Side-chain changes in a minibinder against ycf54

The target is the uncharacterized protein ycf54 from Pyropia yezoensis.

Target sequence: MTTYYFALASQNFLLVQEPLEEVFRERVNYYQSNNKAIDFWLIPNPSFLEKPEMISFKNLVPKDAVAIISTNPIFINWLKLRIGYICIGQFEDNLQLSEESLNITVLTDKI

Starting binder: STPREDLYRWFDSLPEYRIRGYIRRVEDEIRDLEAAGGLSEDERIYLSDLRRELAIARQYMREHQ

Backbone model:
Amino acid sequence: MTTYYFALASQNFLLVQEPLEEVFRERVNYYQSNNKAIDFWLIPNPSFLEKPEMISFKNLVPKDAVAIISTNPIFINWLKLRIGYICIGQFEDNLQLSEESLNITVLTDKI
Amino acid sequence: STPREDLYRWFDSLPEYRIRGYIRRVEDEIRDLEAAGGLSEDERIYLSDLRRELAIARQYMREHQ
């Protein structure tokens, strides 16, 4: 059972309007320079919002949601400072996230 | 920690109220960390980075009045 921290918003806000690729490129470069393994992921239409305890978040972003999640709460707090206007939360799970998540490195390599 | 030139490039892309919002959020985060006490090493590094970024953002605002 792992605790995941998340930033949540609509896909239009987070993936289209905000400079997320630049923010992720900055953070990936920082991780690589410090030999730190990537511990954050981008999950469009996250299934964890369907949990009963997530109803308030589901109501805030009812359609076309996307989450950025991490096992590191400091990363999520840092992200909120840069972007603002995102919902912060956490959930516990034992799931393999690779089936839902987008590879952040592939995202940054498009640039 | 983010290089100064990268922060300036990001600030150049933002309207002024977004930069002021960022400064306020950083100030609040620093205040919360200082009040908490008992910081882990990762939290101390984060706090140090935030103080540096705040100084950079304030300098940017002074130069672009």
């Amino acid at each position: 059972m792992t605790t995941y921290y998340f930033a949540l918003a609509s896909q239009n806000f987070l993936l289209v309007q905000e400079p997320l690729e630049e923010v992720f490129r900055e953070r990936v470069n920082y991780y690589q320079s410090n030999n730190k393994a990537i511990d954050f992921w981008l999950i469009p239409n996250p299934s964890f919002l369907e949990k009963p305890e997530m109803i308030s978040f589901k109501n805030l972003v009812p359609k076309d949601a996307v989450a950025i999640i991490s096992t590191n709460p400091i990363f999520i707090n840092w992200l909120k400072l840069r972007i603002g206007y995102i919902c912060i939360g956490q959930f516990e799970d034992n799931l393999q996230l690779s089936e839902e998540s987008l590879n952040i490195t592939v995202l940054t390599d498009k640039i | 920690s983010t290089p100064r030139e990268d922060l300036y490039r990001w600030f150049d892309s933002l309207p002024e109220y977004r930069i002021r919002g960022y400064i306020r959020r950083v100030e609040d985060e620093i205040r919360d960390l200082e009040a908490a006490g008992g910081l882990s090493e990762d939290e101390r590094i984060y706090l140090s980075d935030l103080r540096r970024e705040l100084a950079i953002a304030r300098q940017y605002m002074r130069e672009h009045q």

All structures and binding outcomes here are computed predictions, not measurements.

1. The starting binder is our first template. Its Arg25 hydrogen-bonds to the backbone of target Leu81, and its Leu50 rests against that residue. How does binding respond to tryptophan in place of Arg25 and phenylalanine in place of Leu50? Predicted binding is greatly impaired. The mutant has no reliable placement, perhaps because a hydrogen bond is lost or the rings fit poorly.

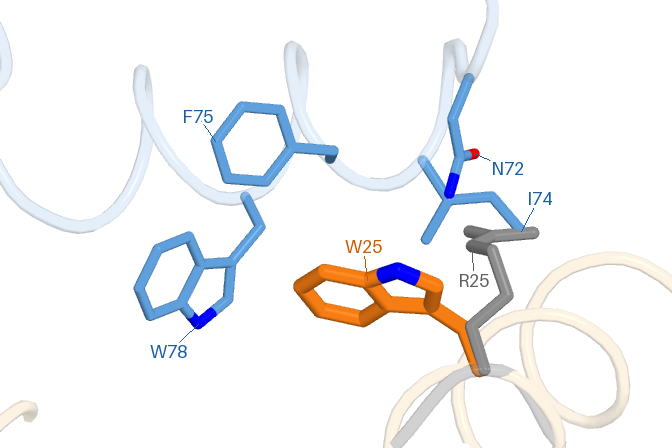
Tryptophan in place of Arg25 near target Ile74 and Trp78, with the template overlaid on the new pose (old side chain gray, new orange, target residues blue). In every panel, a dashed line is a polar contact in that particular model; some don't hold up in repeat predictions, and the text doesn't count them.

2. Binder Glu43 grazes target Ile74, and binder Glu53 pairs with target Arg82. Does binding rise with tyrosine in place of Glu43 and aspartate in place of Glu53? Yes, predicted binding rises sharply, and this mutant becomes the template. Tyr43 lies against Ile74 and Asp53 keeps the salt bridge, while binder Thr2 loses its contacts. Either added packing or the shorter acid could be responsible.

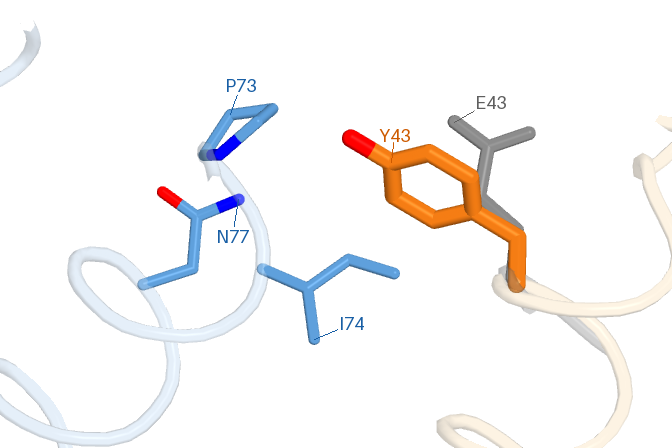
Tyrosine in place of Glu43, with target Pro73, Ile74 and Asn77.

3. Binder Arg25 holds target Leu81, and binder Tyr43 covers target Ile74. How would you categorise valine in place of Arg25 with isoleucine in place of Tyr43? Strongly affinity-reducing, by prediction. No dependable complex emerges. Both mutants lacking Arg25 fare badly, suggesting that its long, hydrogen-bonding side chain matters, though neither isolates it.

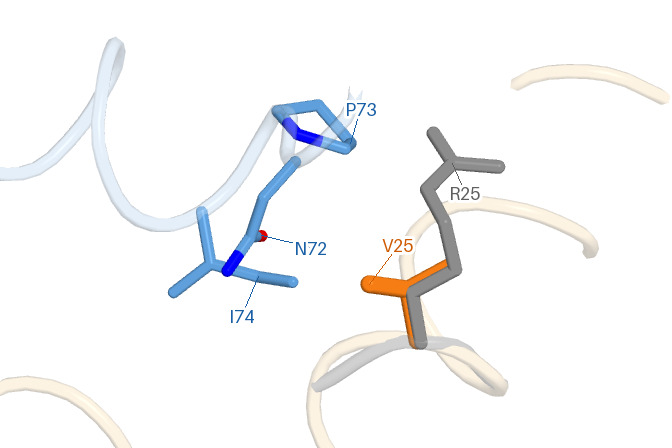
Valine in place of Arg25 near target Asn72, Pro73 and Ile74, with the template overlaid on the new pose.

4. Binder Asp6 sits against the like-charged target Glu26, and binder Glu29 against target Leu81. Does the binder attach better with asparagine in place of Asp6 and valine in place of Glu29? No, it is predicted to attach less well. Asn6 removes the repulsion, but Val29 hardly reaches Leu81, and binder Asp53 loses its salt bridge. Lost contacts may outweigh the electrostatic relief.

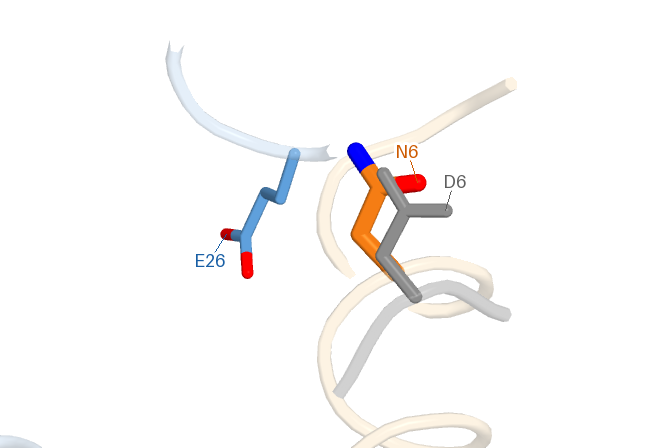
Asparagine in place of Asp6, with target Glu26.

5. Binder Trp10 and Tyr22 both lean on target Arg82, the tyrosine also on target Leu81. Do aspartate in place of Trp10 and tryptophan in place of Tyr22 make a better or a worse binder? A far worse one, as modelled. Asp10 finds no lasting contact and Trp22 only brushes its partners, so lost packing around Arg82 is the likely cause.

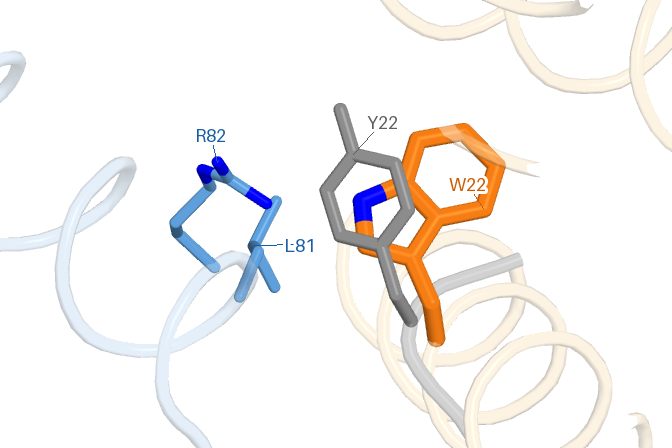
Tryptophan in place of Tyr22, with target Leu81 and Arg82.

6. Binder Tyr43 rests on target Ile74, while binder Asp49 scarcely meets target Tyr30. What happens with glutamate in place of Tyr43 and valine in place of Asp49? Predicted binding is essentially unchanged, and the template stays. Both new residues only skim those partners. Tyr43 thus looks dispensable, pointing to Asp53 as the likelier source of the second mutant's gain.

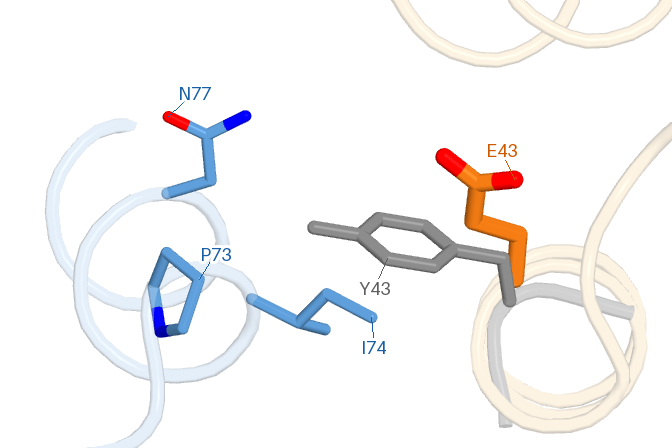
Glutamate in place of Tyr43, with target Pro73, Ile74 and Asn77.

7. Binder Tyr22 contacts target Leu81 and Arg82; binder Tyr43 and Tyr46 contact target Ile74, with Tyr46 also hydrogen-bonding to target Trp78's backbone. Does binding rise with phenylalanine in place of both Tyr22 and Tyr46, and glutamate in place of Tyr43? Yes, predicted binding rises slightly, giving a new template. Both rings keep their packing, Glu43 grazes Ile74, and binder Ser1 and Asp6 gain hydrogen bonds to target Asn29. The hydroxyls appear unnecessary.

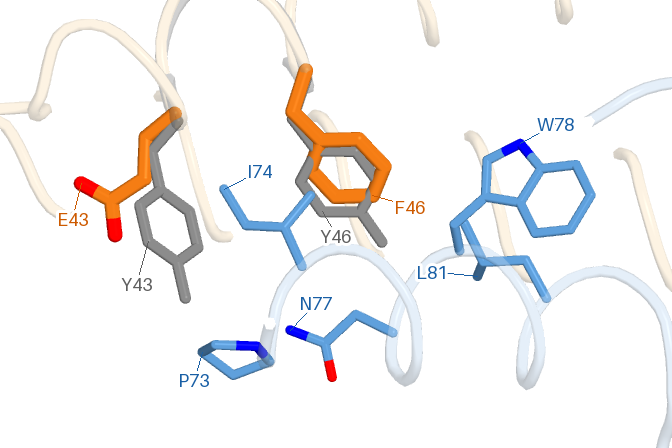
Phenylalanine in place of Tyr46 and glutamate in place of Tyr43, with target Ile74, Asn77 and Trp78.

8. Binder Arg18 forms a salt bridge with target Glu18, and binder Ile45 brushes target Tyr30. How would you class histidine in place of Arg18 with tyrosine in place of Ile45? Affinity-neutral in the prediction, so the template stands. Tyr45 has no stable partner, while His18 hydrogen-bonds to Glu18, perhaps compensating for the bridge.

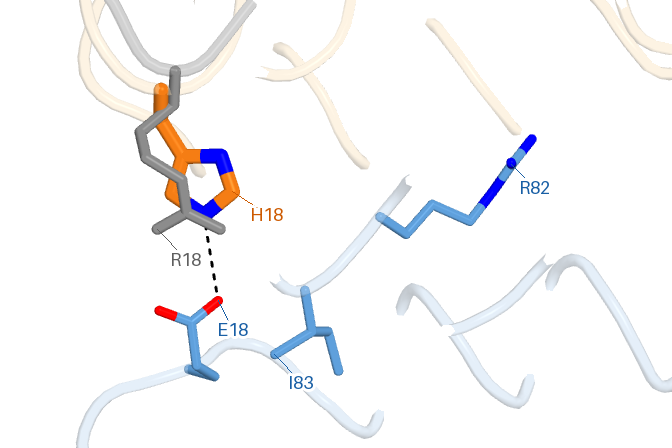
Histidine in place of Arg18, with target Glu18, Arg82 and Ile83.

9. Binder Ala35 makes no lasting target contact, while binder Asp49 now hydrogen-bonds to target Tyr30. Could you say whether attachment improves with serine in place of Ala35 and valine in place of Asp49? No, predicted attachment is much weaker. Ser35 stays unengaged and Val49 loses Tyr30. Valine may cost more here than in the sixth mutant because there is now a hydrogen bond to lose, though serine could also weaken its helix.

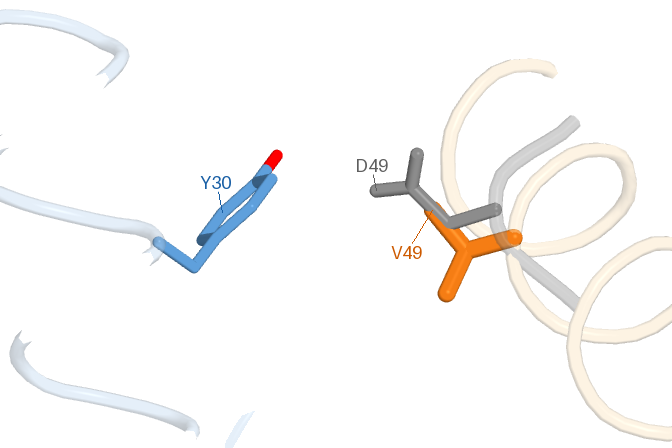
Valine in place of Asp49, with target Tyr30.

10. Binder Phe22 lies against target Leu81 and Arg82, and binder Glu43 skims target Ile74. Is the binder better or worse with tyrosine in place of Phe22 and isoleucine in place of Glu43? Worse, by prediction. Ile43 adds little contact. Tyr22 gains a hydrogen bond to Arg82, but binder Asp6 and Leu7 lose contacts with target Asn29 and Glu26, respectively. Accommodating the hydroxyl may shift the binder unfavorably.

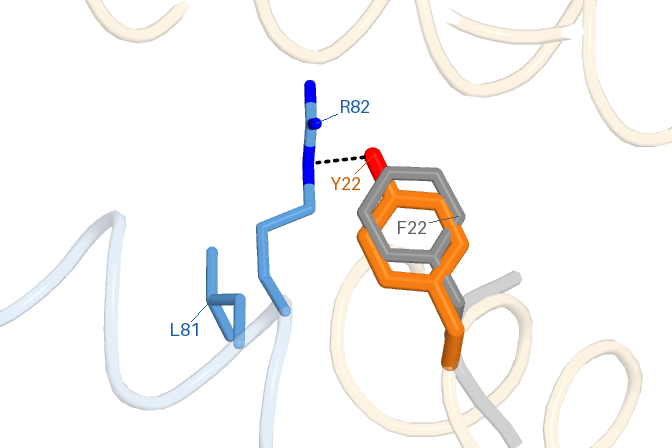
Tyrosine in place of Phe22, with target Leu81 and Arg82.

11. Binder Trp10 touches target Glu22, Val23 and Arg82, and binder Ser13 touches target Pro19. How does binding respond to tyrosine in place of Trp10 and lysine in place of Ser13? Predicted binding improves, and this becomes the template. Tyr10 keeps the packing and hydrogen-bonds to target Glu18 and the Arg82 backbone, while Lys13 forms salt bridges with target Glu21 and Glu22. Both plausibly suit this acidic patch.

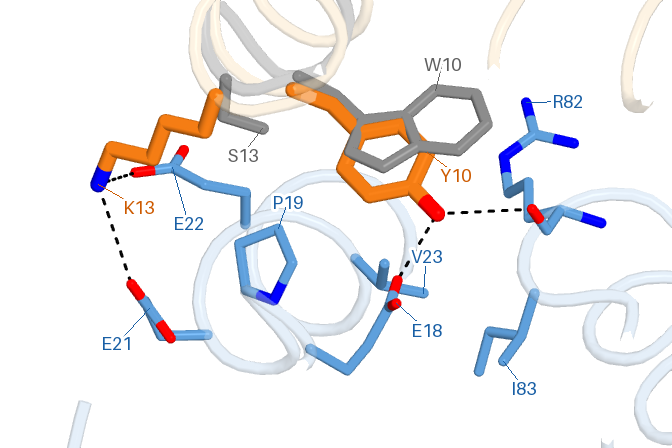
Tyrosine in place of Trp10 and lysine in place of Ser13, with target Glu18, Glu21, Glu22 and Arg82.

12. Binder Leu7 rests on target Glu26, and binder Tyr10 links target Glu18 and Arg82. How would you categorise alanine in place of Leu7 with histidine in place of Tyr10? Affinity-neutral, as computed, so the template is kept. Ala7 makes little contact, and binder Asp53 trades its salt bridge for a hydrogen bond to target Trp78. His10 still packs and bonds to both partners, probably standing in for tyrosine.

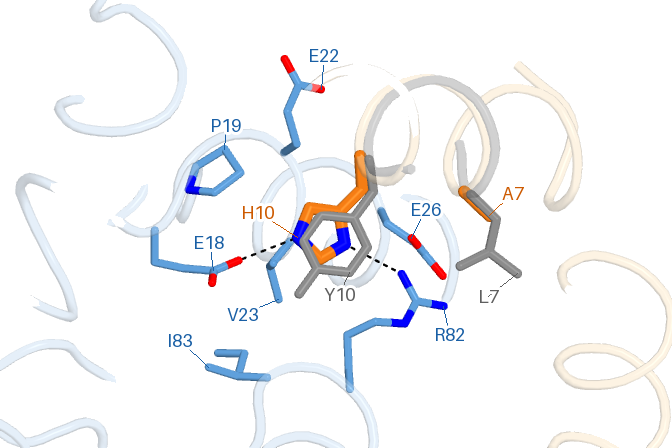
Histidine in place of Tyr10 and alanine in place of Leu7, with target Glu18, Glu26 and Arg82.

13. Binder Arg18 pairs with target Glu18, binder Phe22 covers target Leu81 and Arg82, and binder Asp32 has no steady partner. Does binding rise with lysine in place of Arg18, methionine in place of Phe22 and arginine in place of Asp32? No, predicted binding stays about level, and the template remains. Lys18 keeps the bridge, Met22 contacts Arg82, and Arg32 grazes target Asn77. Preserving charge and nonpolar packing seems sufficient.

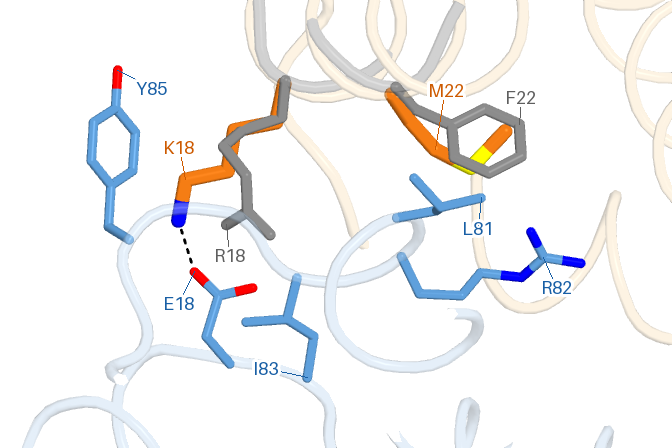
Lysine in place of Arg18 and methionine in place of Phe22, with target Glu18, Leu81 and Arg82.

14. Binder Arg9 pairs with target Glu22 near target Arg25, while binder Phe22 sits on target Leu81 and Arg82. Does the binder attach better with tyrosine in place of Arg9 and glutamate in place of Phe22? No, it is predicted to attach far less well. Its placement becomes uncertain, possibly because a salt bridge is removed or a charge meets the nonpolar Leu81.

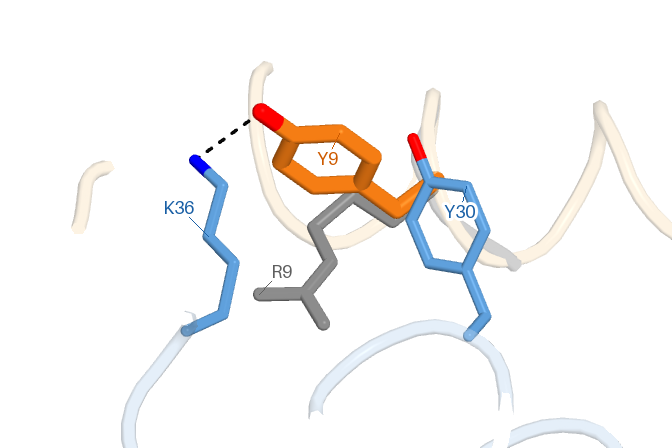
Tyrosine in place of Arg9 near target Tyr30 and Lys36, with the template overlaid on the new pose.

The best design is the eleventh mutant, predicted to bind far better than the start. It carries Tyr10, Lys13, Phe22, Phe46 and Asp53.

Final binder: STPREDLYRYFDKLPEYRIRGFIRRVEDEIRDLEAAGGLSEDERIFLSDLRRDLAIARQYMREHQ

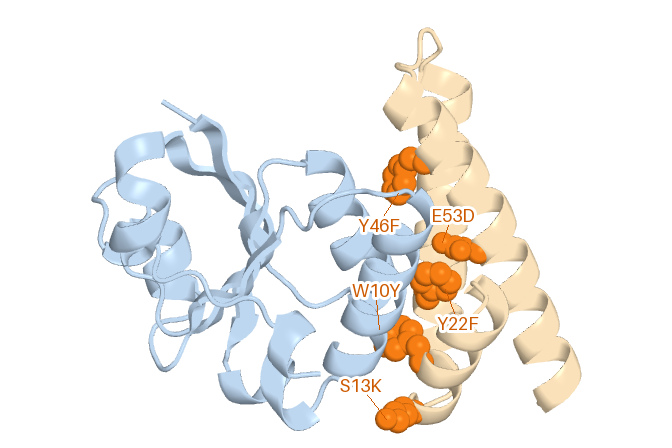
The final complex, with the target pale blue, the binder pale orange and side chains that differ from the start as orange spheres.

What, then, does this target want? The predictions favor nonpolar packing: phenylalanine at binder position 22 on target Leu81 and Arg82, with methionine tolerated, and phenylalanine at binder position 46 on target Ile74 and Trp78. Facing the target's Glu18, Glu21 and Glu22, they favor a hydrogen-bonding ring at binder position 10 and positive side chains at 9, 13 and 18, the last also accepting histidine. They keep binder Arg25 for the backbone around target Leu81, and aspartates at binder positions 49 and 53 for target Tyr30 and Arg82.

Because the changes come in groups, blame for any one is inferred. Still, the predictions argue against acids at binder positions 10 and 22, tryptophan at 22, valine at 29, and replacing the binder's Arg25.